Nanobody substitutions against a bacterial sugar acetyltransferase

The starting design is a 126-residue nanobody that sits with all three CDR loops against strands and loops of its target, the bacterial dTDP-3-amino-3,6-dideoxy-alpha-D-galactopyranose 3-N-acetyltransferase.

Target sequence: MSSSQPKFKIHPLADVQTDQIGDGTTIWQFSVVLKGAKIGQNCNINALTLIENDVVLGDNVTIKSGVQVWDGLRIGDNVFVGPNVTFTNDFTPRSKQRPTDFLQTTVEHHASIGANATIIGGITIGQYAMIGAGAVVTKDVSANSLVYGNPAKQHGYVCECGIKLKNYMCENCGAQYKHEQDTIQKIEQEKR

Starting nanobody: QVQLQESGGGLVQPGGSLRLSCAASGFKFVWFKMYWVRQAPEKGLEWVSTINFAEGRIYYKDSVKGRFTVSRDNAKNTLYLQMNSLKPEDAAQYYCAKSKKGRIRDVLTTDGIAYRGQGTQVTVSS

Folding the sequences together gives this model.
Amino acid sequence: MSSSQPKFKIHPLADVQTDQIGDGTTIWQFSVVLKGAKIGQNCNINALTLIENDVVLGDNVTIKSGVQVWDGLRIGDNVFVGPNVTFTNDFTPRSKQRPTDFLQTTVEHHASIGANATIIGGITIGQYAMIGAGAVVTKDVSANSLVYGNPAKQHGYVCECGIKLKNYMCENCGAQYKHEQDTIQKIEQEKR
Amino acid sequence: QVQLQESGGGLVQPGGSLRLSCAASGFKFVWFKMYWVRQAPEKGLEWVSTINFAEGRIYYKDSVKGRFTVSRDNAKNTLYLQMNSLKPEDAAQYYCAKSKKGRIRDVLTTDGIAYRGQGTQVTVSS
Repeated sequence: MSSSQPKFKIHPLADVQTDQIGDGTTIWQFSVVLKGAKIGQNCNINALTLIENDVVLGDNVTIKSGVQVWDGLRIGDNVFVGPNVTFTNDFTPRSKQRPTDFLQTTVEHHASIGANATIIGGITIGQYAMIGAGAVVTKDVSANSLVYGNPAKQHGYVCECGIKLKNYMCENCGAQYKHEQDTIQKIEQEKR
Repeated sequence: QVQLQESGGGLVQPGGSLRLSCAASGFKFVWFKMYWVRQAPEKGLEWVSTINFAEGRIYYKDSVKGRFTVSRDNAKNTLYLQMNSLKPEDAAQYYCAKSKKGRIRDVLTTDGIAYRGQGTQVTVSS
């Protein structure tokens, strides 16, 4: 016999209509998860959230309270979505018009989205990007970027650990980065 | 990086059938909508079909409804188009496509926001 990983936990006051949920995930009260959604392992889906049908979440995702994850969202591993973050998926909404062509938004792994940010549909938020609280993000965000404001603009780069880089170096963990065009790449260091 | 490879085209008589395949690699296939588009000689690209991973999210151009069936095998990263009751107006180069933003019009442009393979030729003649 082999030991099994912990099963996912659904609060009794949540309405969860899918069984495509990885082990270790917790879904808190008054959350709604619609049929067809896929949620990975070890996620924390806080209270008062909505996850619609055409949604894929990776592993180790945190969705804080007050977030609606609409059809078309793809959220990678280790993403943090702060409270009251707003996503959109339709540029031209009209009452009683059912679009056949929802925008797809991708949040790549290890990105963090600050509280109360607005993310316009159809963009990609690159890996390890840091979206400041209250930002209105209207364009793609490149990997490791720090963006904030309305409209959000880039104000530098962040380390994989989340600290803003200074001269392409992290003062917290010592990681160094090479800047090429609009991206950074971690310089591999020999381990001691 | 993104690679799409169509196959299965050929010459068929009116009323005949063909099954196209598209092998995909270089991206998380199951995350994205996939499209079939086509281009007749000296004409622009035309949308044919869309399929998402979610059941019931399949759409067709009106002129092909009931004759064409799109499907996908997410385990094999493969997109299919079963074409029945083929008509001369269906003759075209057929491409599978992926859109960065998930919109049909994105796969009909040449400005780099869509990925298409080299295509496979479908010819319908007596």

Every structure and binding outcome here is a prediction, with no measurement behind it. Residues are numbered sequentially along each chain, not by an antibody scheme.

In CDR1, Trp31 lies against target Arg74, Ile75, Gly76 and Thr106, while Lys33 forms a salt bridge with target Asp101. In CDR2, Asn52 and Phe53 meet target Asp54, and Arg57 pairs with target Asp71. CDR3 reaches target Asp101, Leu103 and Gln104, among others.

1. Q: What does L108Q do in CDR3? A: It is predicted to boost binding, and this mutant becomes the running best. Neither leucine nor glutamine touches the target steadily here, so direct contacts do not explain the gain. The pose shifts: binder Arg57 and Lys101 gain salt bridges to target Asp101 and Glu108, respectively, while binder Phe32 and Lys101 lose contacts with target Gln104.

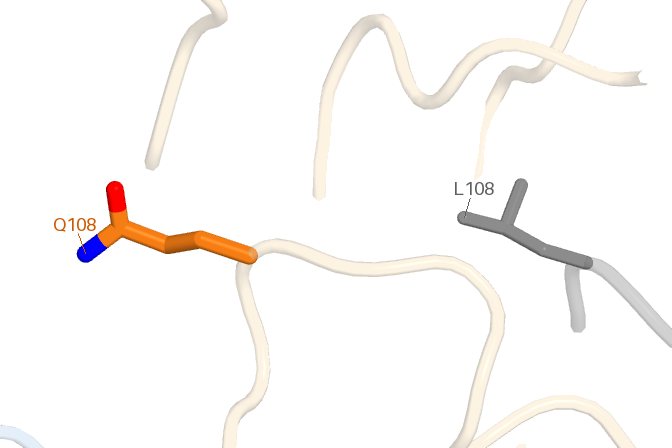
L108Q with the old binder laid onto the new pose, the old side chain gray and the new orange; target residues, blue in close-ups, are too distant to appear. These views use one predicted model apiece and draw its polar contacts as dashes; the text goes by what most predictions agree on, which may be fewer bonds.

2. Q: How does A54K fare in CDR2? A: It brings a large predicted loss. Binder Ala54 rests against target Asp54, and with lysine the nanobody has no reliable placement. A positive charge beside an aspartate looks attractive, but the long side chain probably lacks room.

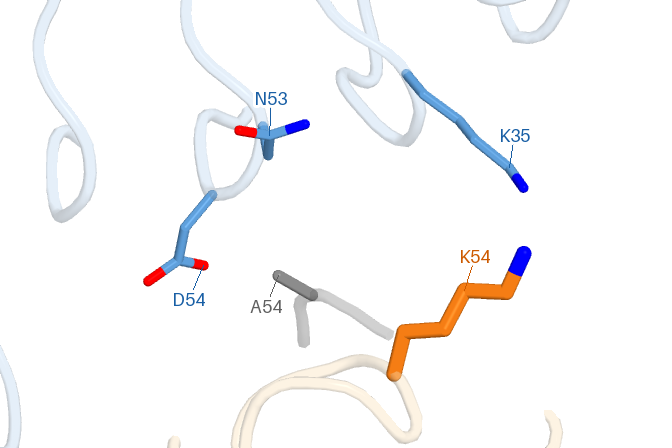
A54K laid onto the earlier pose, beside target Lys35, Asn53 and Asp54.

3. Q: What follows from R57N, also in CDR2? A: Computed binding goes down sharply. Binder Arg57 forms salt bridges with target Asp71 and Asp101, whereas the mutant settles into no clear pose. Asparagine likely lacks both the reach and the charge to serve these acidic partners.

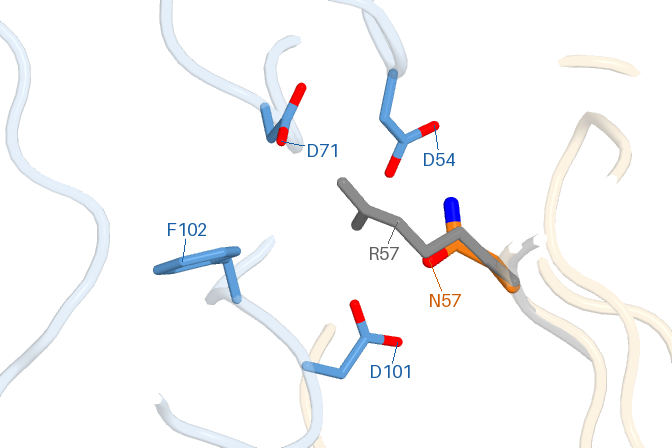
R57N laid onto the earlier pose, with target Asp54, Asp71, Asp101 and Phe102.

4. Q: What happens when R103F puts an aromatic ring in CDR3? A: The modelled interaction gets much weaker. Binder Arg103 lies against target Phe91 and Leu103, hydrophobic neighbours that might seem to suit phenylalanine, yet the mutant cannot be placed with confidence. The side chain's polar end may matter, though these contacts do not show why.

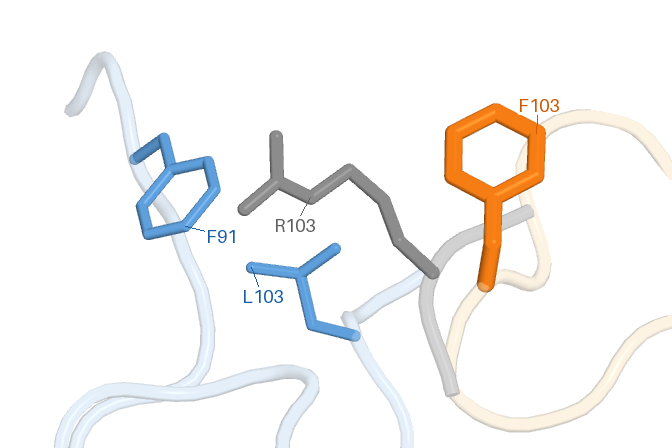
R103F beside target Phe91 and Leu103.

5. Q: How does K33L in CDR1 change things? A: It gives a predicted gain and joins L108Q in the running best. Binder Lys33 pairs with target Asp101, while leucine leans on target Phe102, plausibly a better match for a nonpolar side chain. Binder Arg57 also loses its salt bridge to target Asp101, but binder Arg103 forms one. New backbone hydrogen bonds link binder Gly102 to target Gln104 and binder Ile104 to target Phe102.

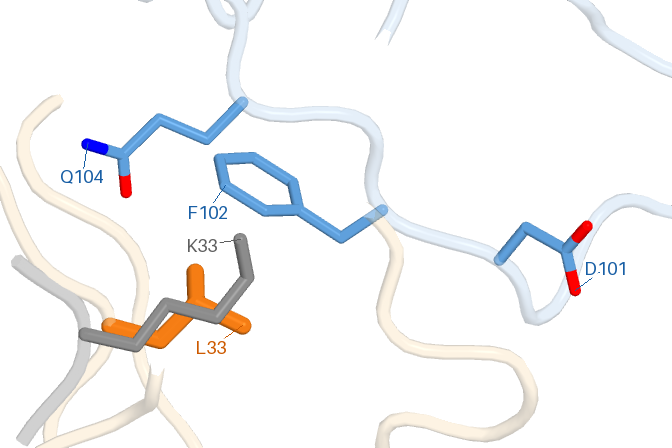
K33L with target Asp101, Phe102 and Gln104.

6. Q: What is the effect of I104T in CDR3? A: It is predicted to be very harmful. Binder Ile104 both presses against target Phe102 and hydrogen-bonds to its backbone. Threonine keeps only the backbone bond, which suggests that the larger, nonpolar side chain adds something important.

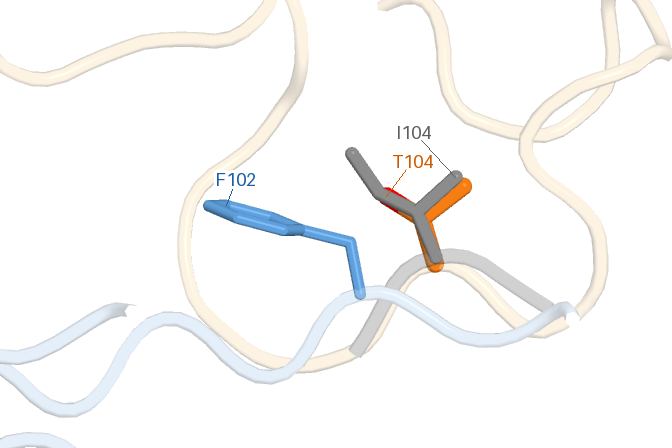
I104T next to target Phe102.

7. Q: Where does W31V in CDR1 lead? A: It is predicted to diminish binding greatly. Binder Trp31 spreads over target Val56, Arg74, Gly76 and Thr106, and the valine mutant finds no dependable pose. Valine is hydrophobic too, but is probably too small to cover this surface.

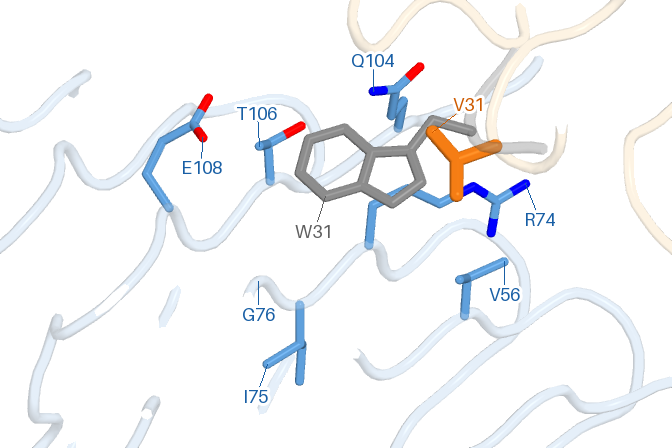
W31V laid onto the earlier pose, with target residues including Val56, Arg74, Gly76 and Thr106.

8. Q: And K101V in CDR3? A: The predicted loss is large. Binder Lys101 makes a salt bridge with target Glu108, which valine cannot supply, and the mutant's placement becomes uncertain. The charge pair seems to help anchor the loop.

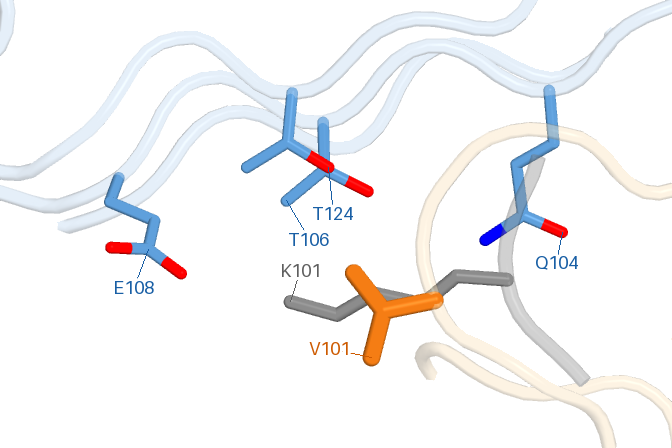
K101V with target Gln104, Thr106, Glu108 and Thr124.

9. Q: What if L33R returns a positive charge to this CDR1 position? A: Computed binding goes down steeply. Binder Leu33 sits against target Phe102, and with arginine no convincing pose emerges. Together with the lysine comparison, this suggests that a nonpolar side chain suits the spot better than a long charged one, despite nearby target Asp101.

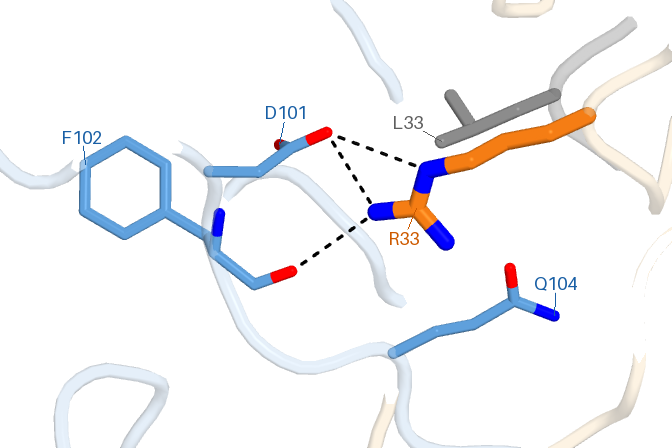
L33R beside target Asp101, Phe102 and Gln104.

10. Q: How does R105T in CDR3 turn out? A: It is predicted to be harmless, but offers no clear advantage and is not kept. Arginine and threonine both merely graze target Thr100 and Asp101, which may explain the tolerance. Elsewhere, binder Phe32 regains contact with target Gln104.

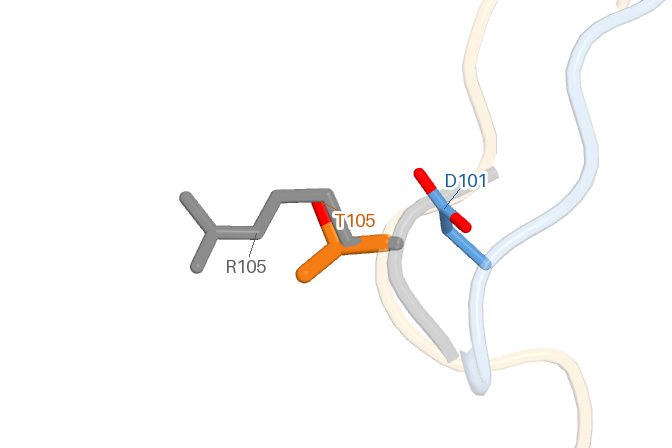
R105T near target Asp101.

11. Q: What comes of G56T in CDR2? A: The modelled interaction gets stronger, and the running best is now L108Q+K33L+G56T. Binder Gly56 has no lasting target contact, and threonine only brushes target Asn53. Meanwhile binder Arg57 gains a hydrogen bond to the backbone of target Pro99, and binder Val107 meets target Thr100, although binder Ile104 loses its packing against target Phe102. The benefit may be indirect, perhaps because replacing a flexible glycine steadies the loop.

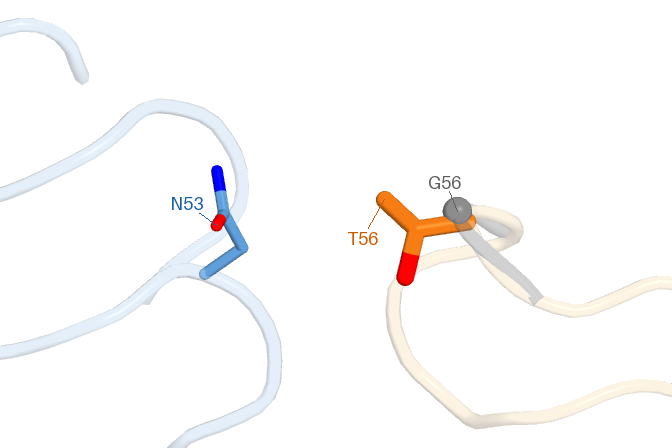
G56T beside target Asn53.

12. Q: What does F32Q do in CDR1? A: It is predicted to diminish binding. In the running best, binder Phe32 rests on target Gln104, whereas glutamine makes no consistent contact. Binder Trp31 also loses touch with target Glu108, so the phenylalanine ring may help position its neighbour.

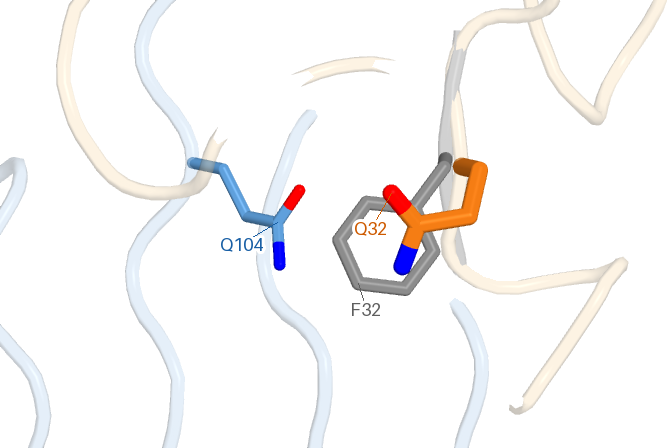
F32Q next to target Gln104.

13. Q: What happens when D111A removes a charge from CDR3? A: Computed binding stays about level, and the running best is unchanged. Neither aspartate nor alanine holds a contact with the target, so this charge appears to contribute little to the interface.

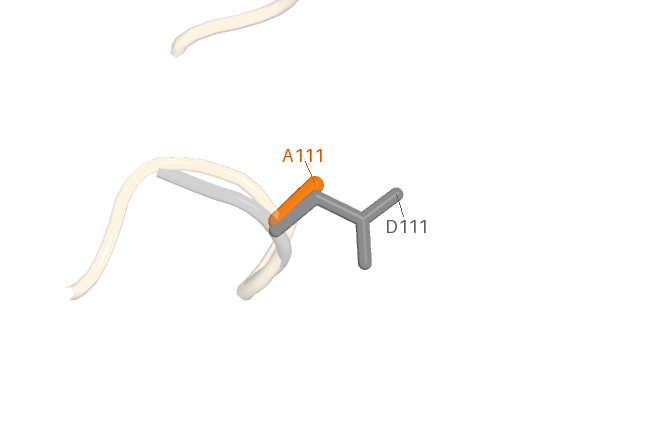
D111A, with no target residue near enough to be drawn.

14. Q: How does W31E in CDR1 fare? A: It is predicted to be strongly harmful. Glutamate keeps the backbone hydrogen bond and packing with target Arg74 and adds a backbone bond to target Gln104, but gives up tryptophan's contacts with target Val56, Gly76, Thr106 and Glu108. Binder Lys101 loses its salt bridge too, and new CDR2 contacts with target Asn53 do not compensate. As with valine, lost coverage is the likely cause.

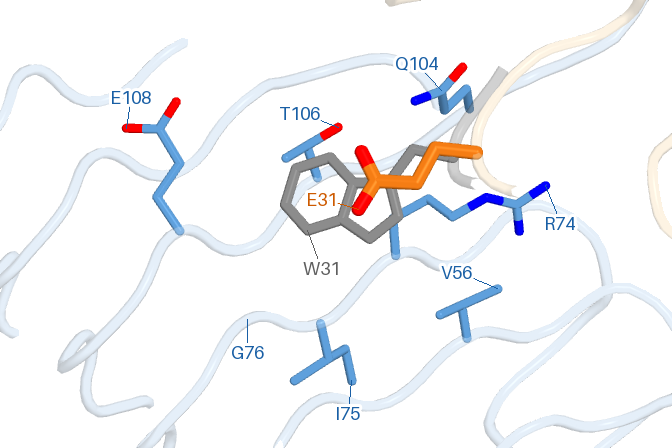
W31E with target residues including Val56, Arg74, Gln104 and Glu108.

15. Q: What about L33P in CDR1? A: The modelled interaction gets far weaker. Leucine's contact with target Phe102 gives way to a glancing one between proline and target Gln104. Some contacts appear elsewhere, but binder Arg57 loses its hydrogen bond to the backbone of target Asp101, and binder Lys101 its salt bridge to target Glu108. Though nonpolar, proline probably reaches too short a distance and constrains the backbone.

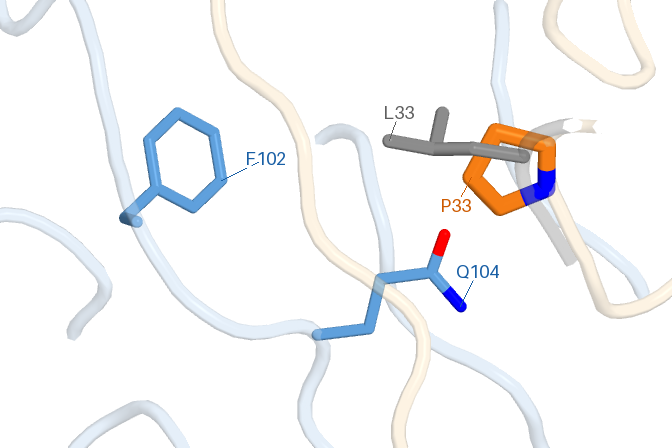
L33P beside target Phe102 and Gln104.

16. Q: What results from R103Y in CDR3? A: Predicted binding is essentially unchanged, so arginine stays. Tyrosine keeps the packing against target Phe91 and Leu103 and also touches and hydrogen-bonds to target Asp101. A polar tip, shared by arginine and tyrosine, could explain the contrast with phenylalanine, although that substitution is made in an earlier running best.

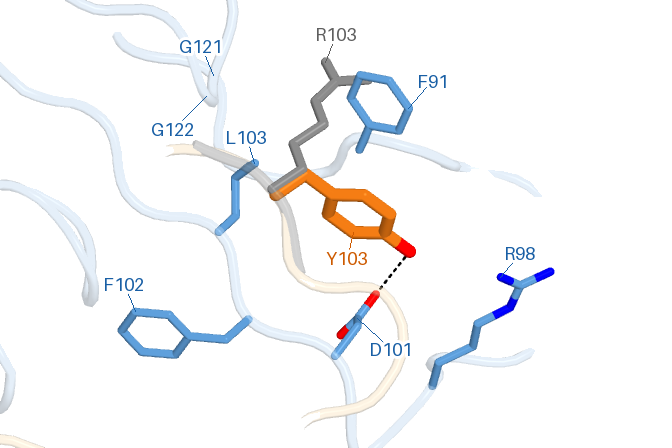
R103Y with target residues including Phe91, Asp101 and Leu103.

17. Q: How does A54R in CDR2 compare? A: Computed binding goes down by a wide margin. Where alanine touches target Asp54, arginine extends to target Gly36 and hydrogen-bonds to its backbone. Binder Asn52 loses its packing against target Asp54, as does binder Trp31 against target Glu108. Like lysine, arginine seems too bulky for a close fit.

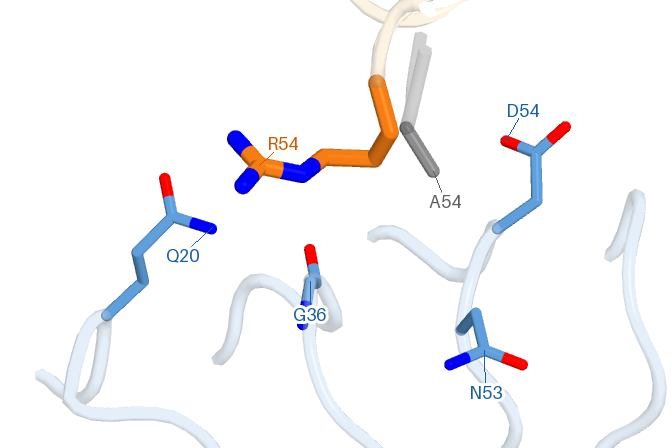
A54R with target Gln20, Gly36, Asn53 and Asp54.

18. Q: What is the effect of F53E in CDR2? A: A large predicted loss follows. Binder Phe53 lies against target Lys38 and Val56, and the mutant has no well-defined pose. Glutamate could in principle pair with that lysine, but it likely sacrifices nonpolar packing and may be repelled by target Asp54.

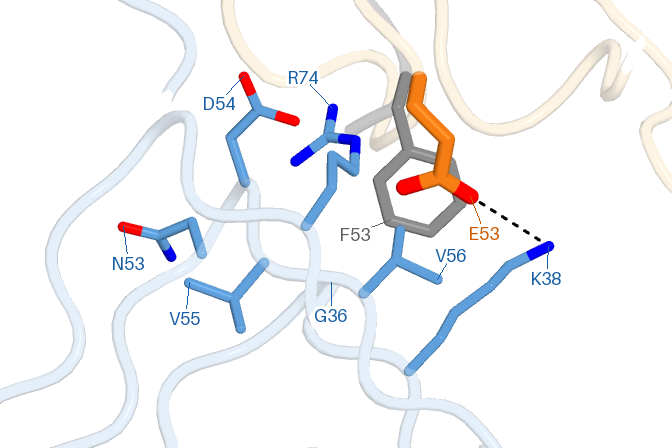
F53E with target residues including Lys38, Asp54, Val56 and Arg74.

The best design overall is L108Q+K33L+G56T, a large predicted gain over the start, with a confidently modelled interface.

Final nanobody: QVQLQESGGGLVQPGGSLRLSCAASGFKFVWFLMYWVRQAPEKGLEWVSTINFAETRIYYKDSVKGRFTVSRDNAKNTLYLQMNSLKPEDAAQYYCAKSKKGRIRDVQTTDGIAYRGQGTQVTVSS

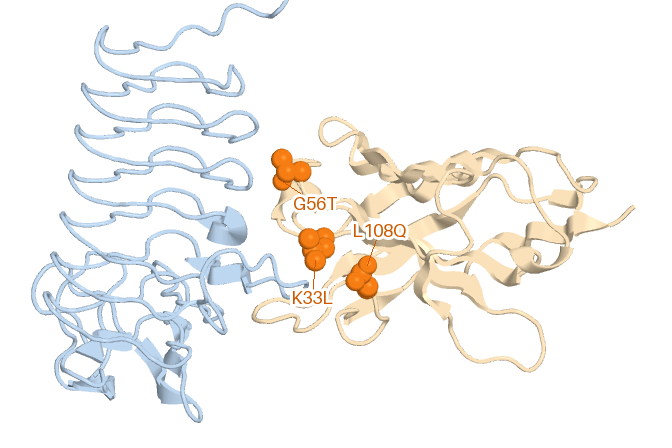
The whole final complex, with the target pale blue, the binder pale orange and the side chains changed by L108Q+K33L+G56T as orange spheres.

For this target, the predictions favor aromatic side chains around target Val56: binder Trp31 stretching across to target Arg74, Thr106 and Glu108, and binder Phe53 reaching target Lys38. Along the target stretch from Pro99 to Gln104, they favor nonpolar binder residues, namely Phe32, Leu33 and Ile104, together with backbone hydrogen bonds from binder Gly102, Ile104 and Val107. Binder Gln108, which ends up against target Thr100, and binder Thr56 are preferred to leucine and glycine, possibly through effects on pose and loop shape.

Positive side chains are favored in particular places: binder Lys101 opposite target Glu108, and binder Arg57 reaching the backbone of target Pro99 and Asp101. Binder position 103 seems to need bulk with a polar tip, while binder positions 105 and 111 accept the uncharged replacements tried. The predictions argue against long basic side chains at binder positions 33 and 54, proline at 33, smaller or polar replacements for the aromatics at 31, 32 and 53, and adding a charge merely because an opposite one lies nearby.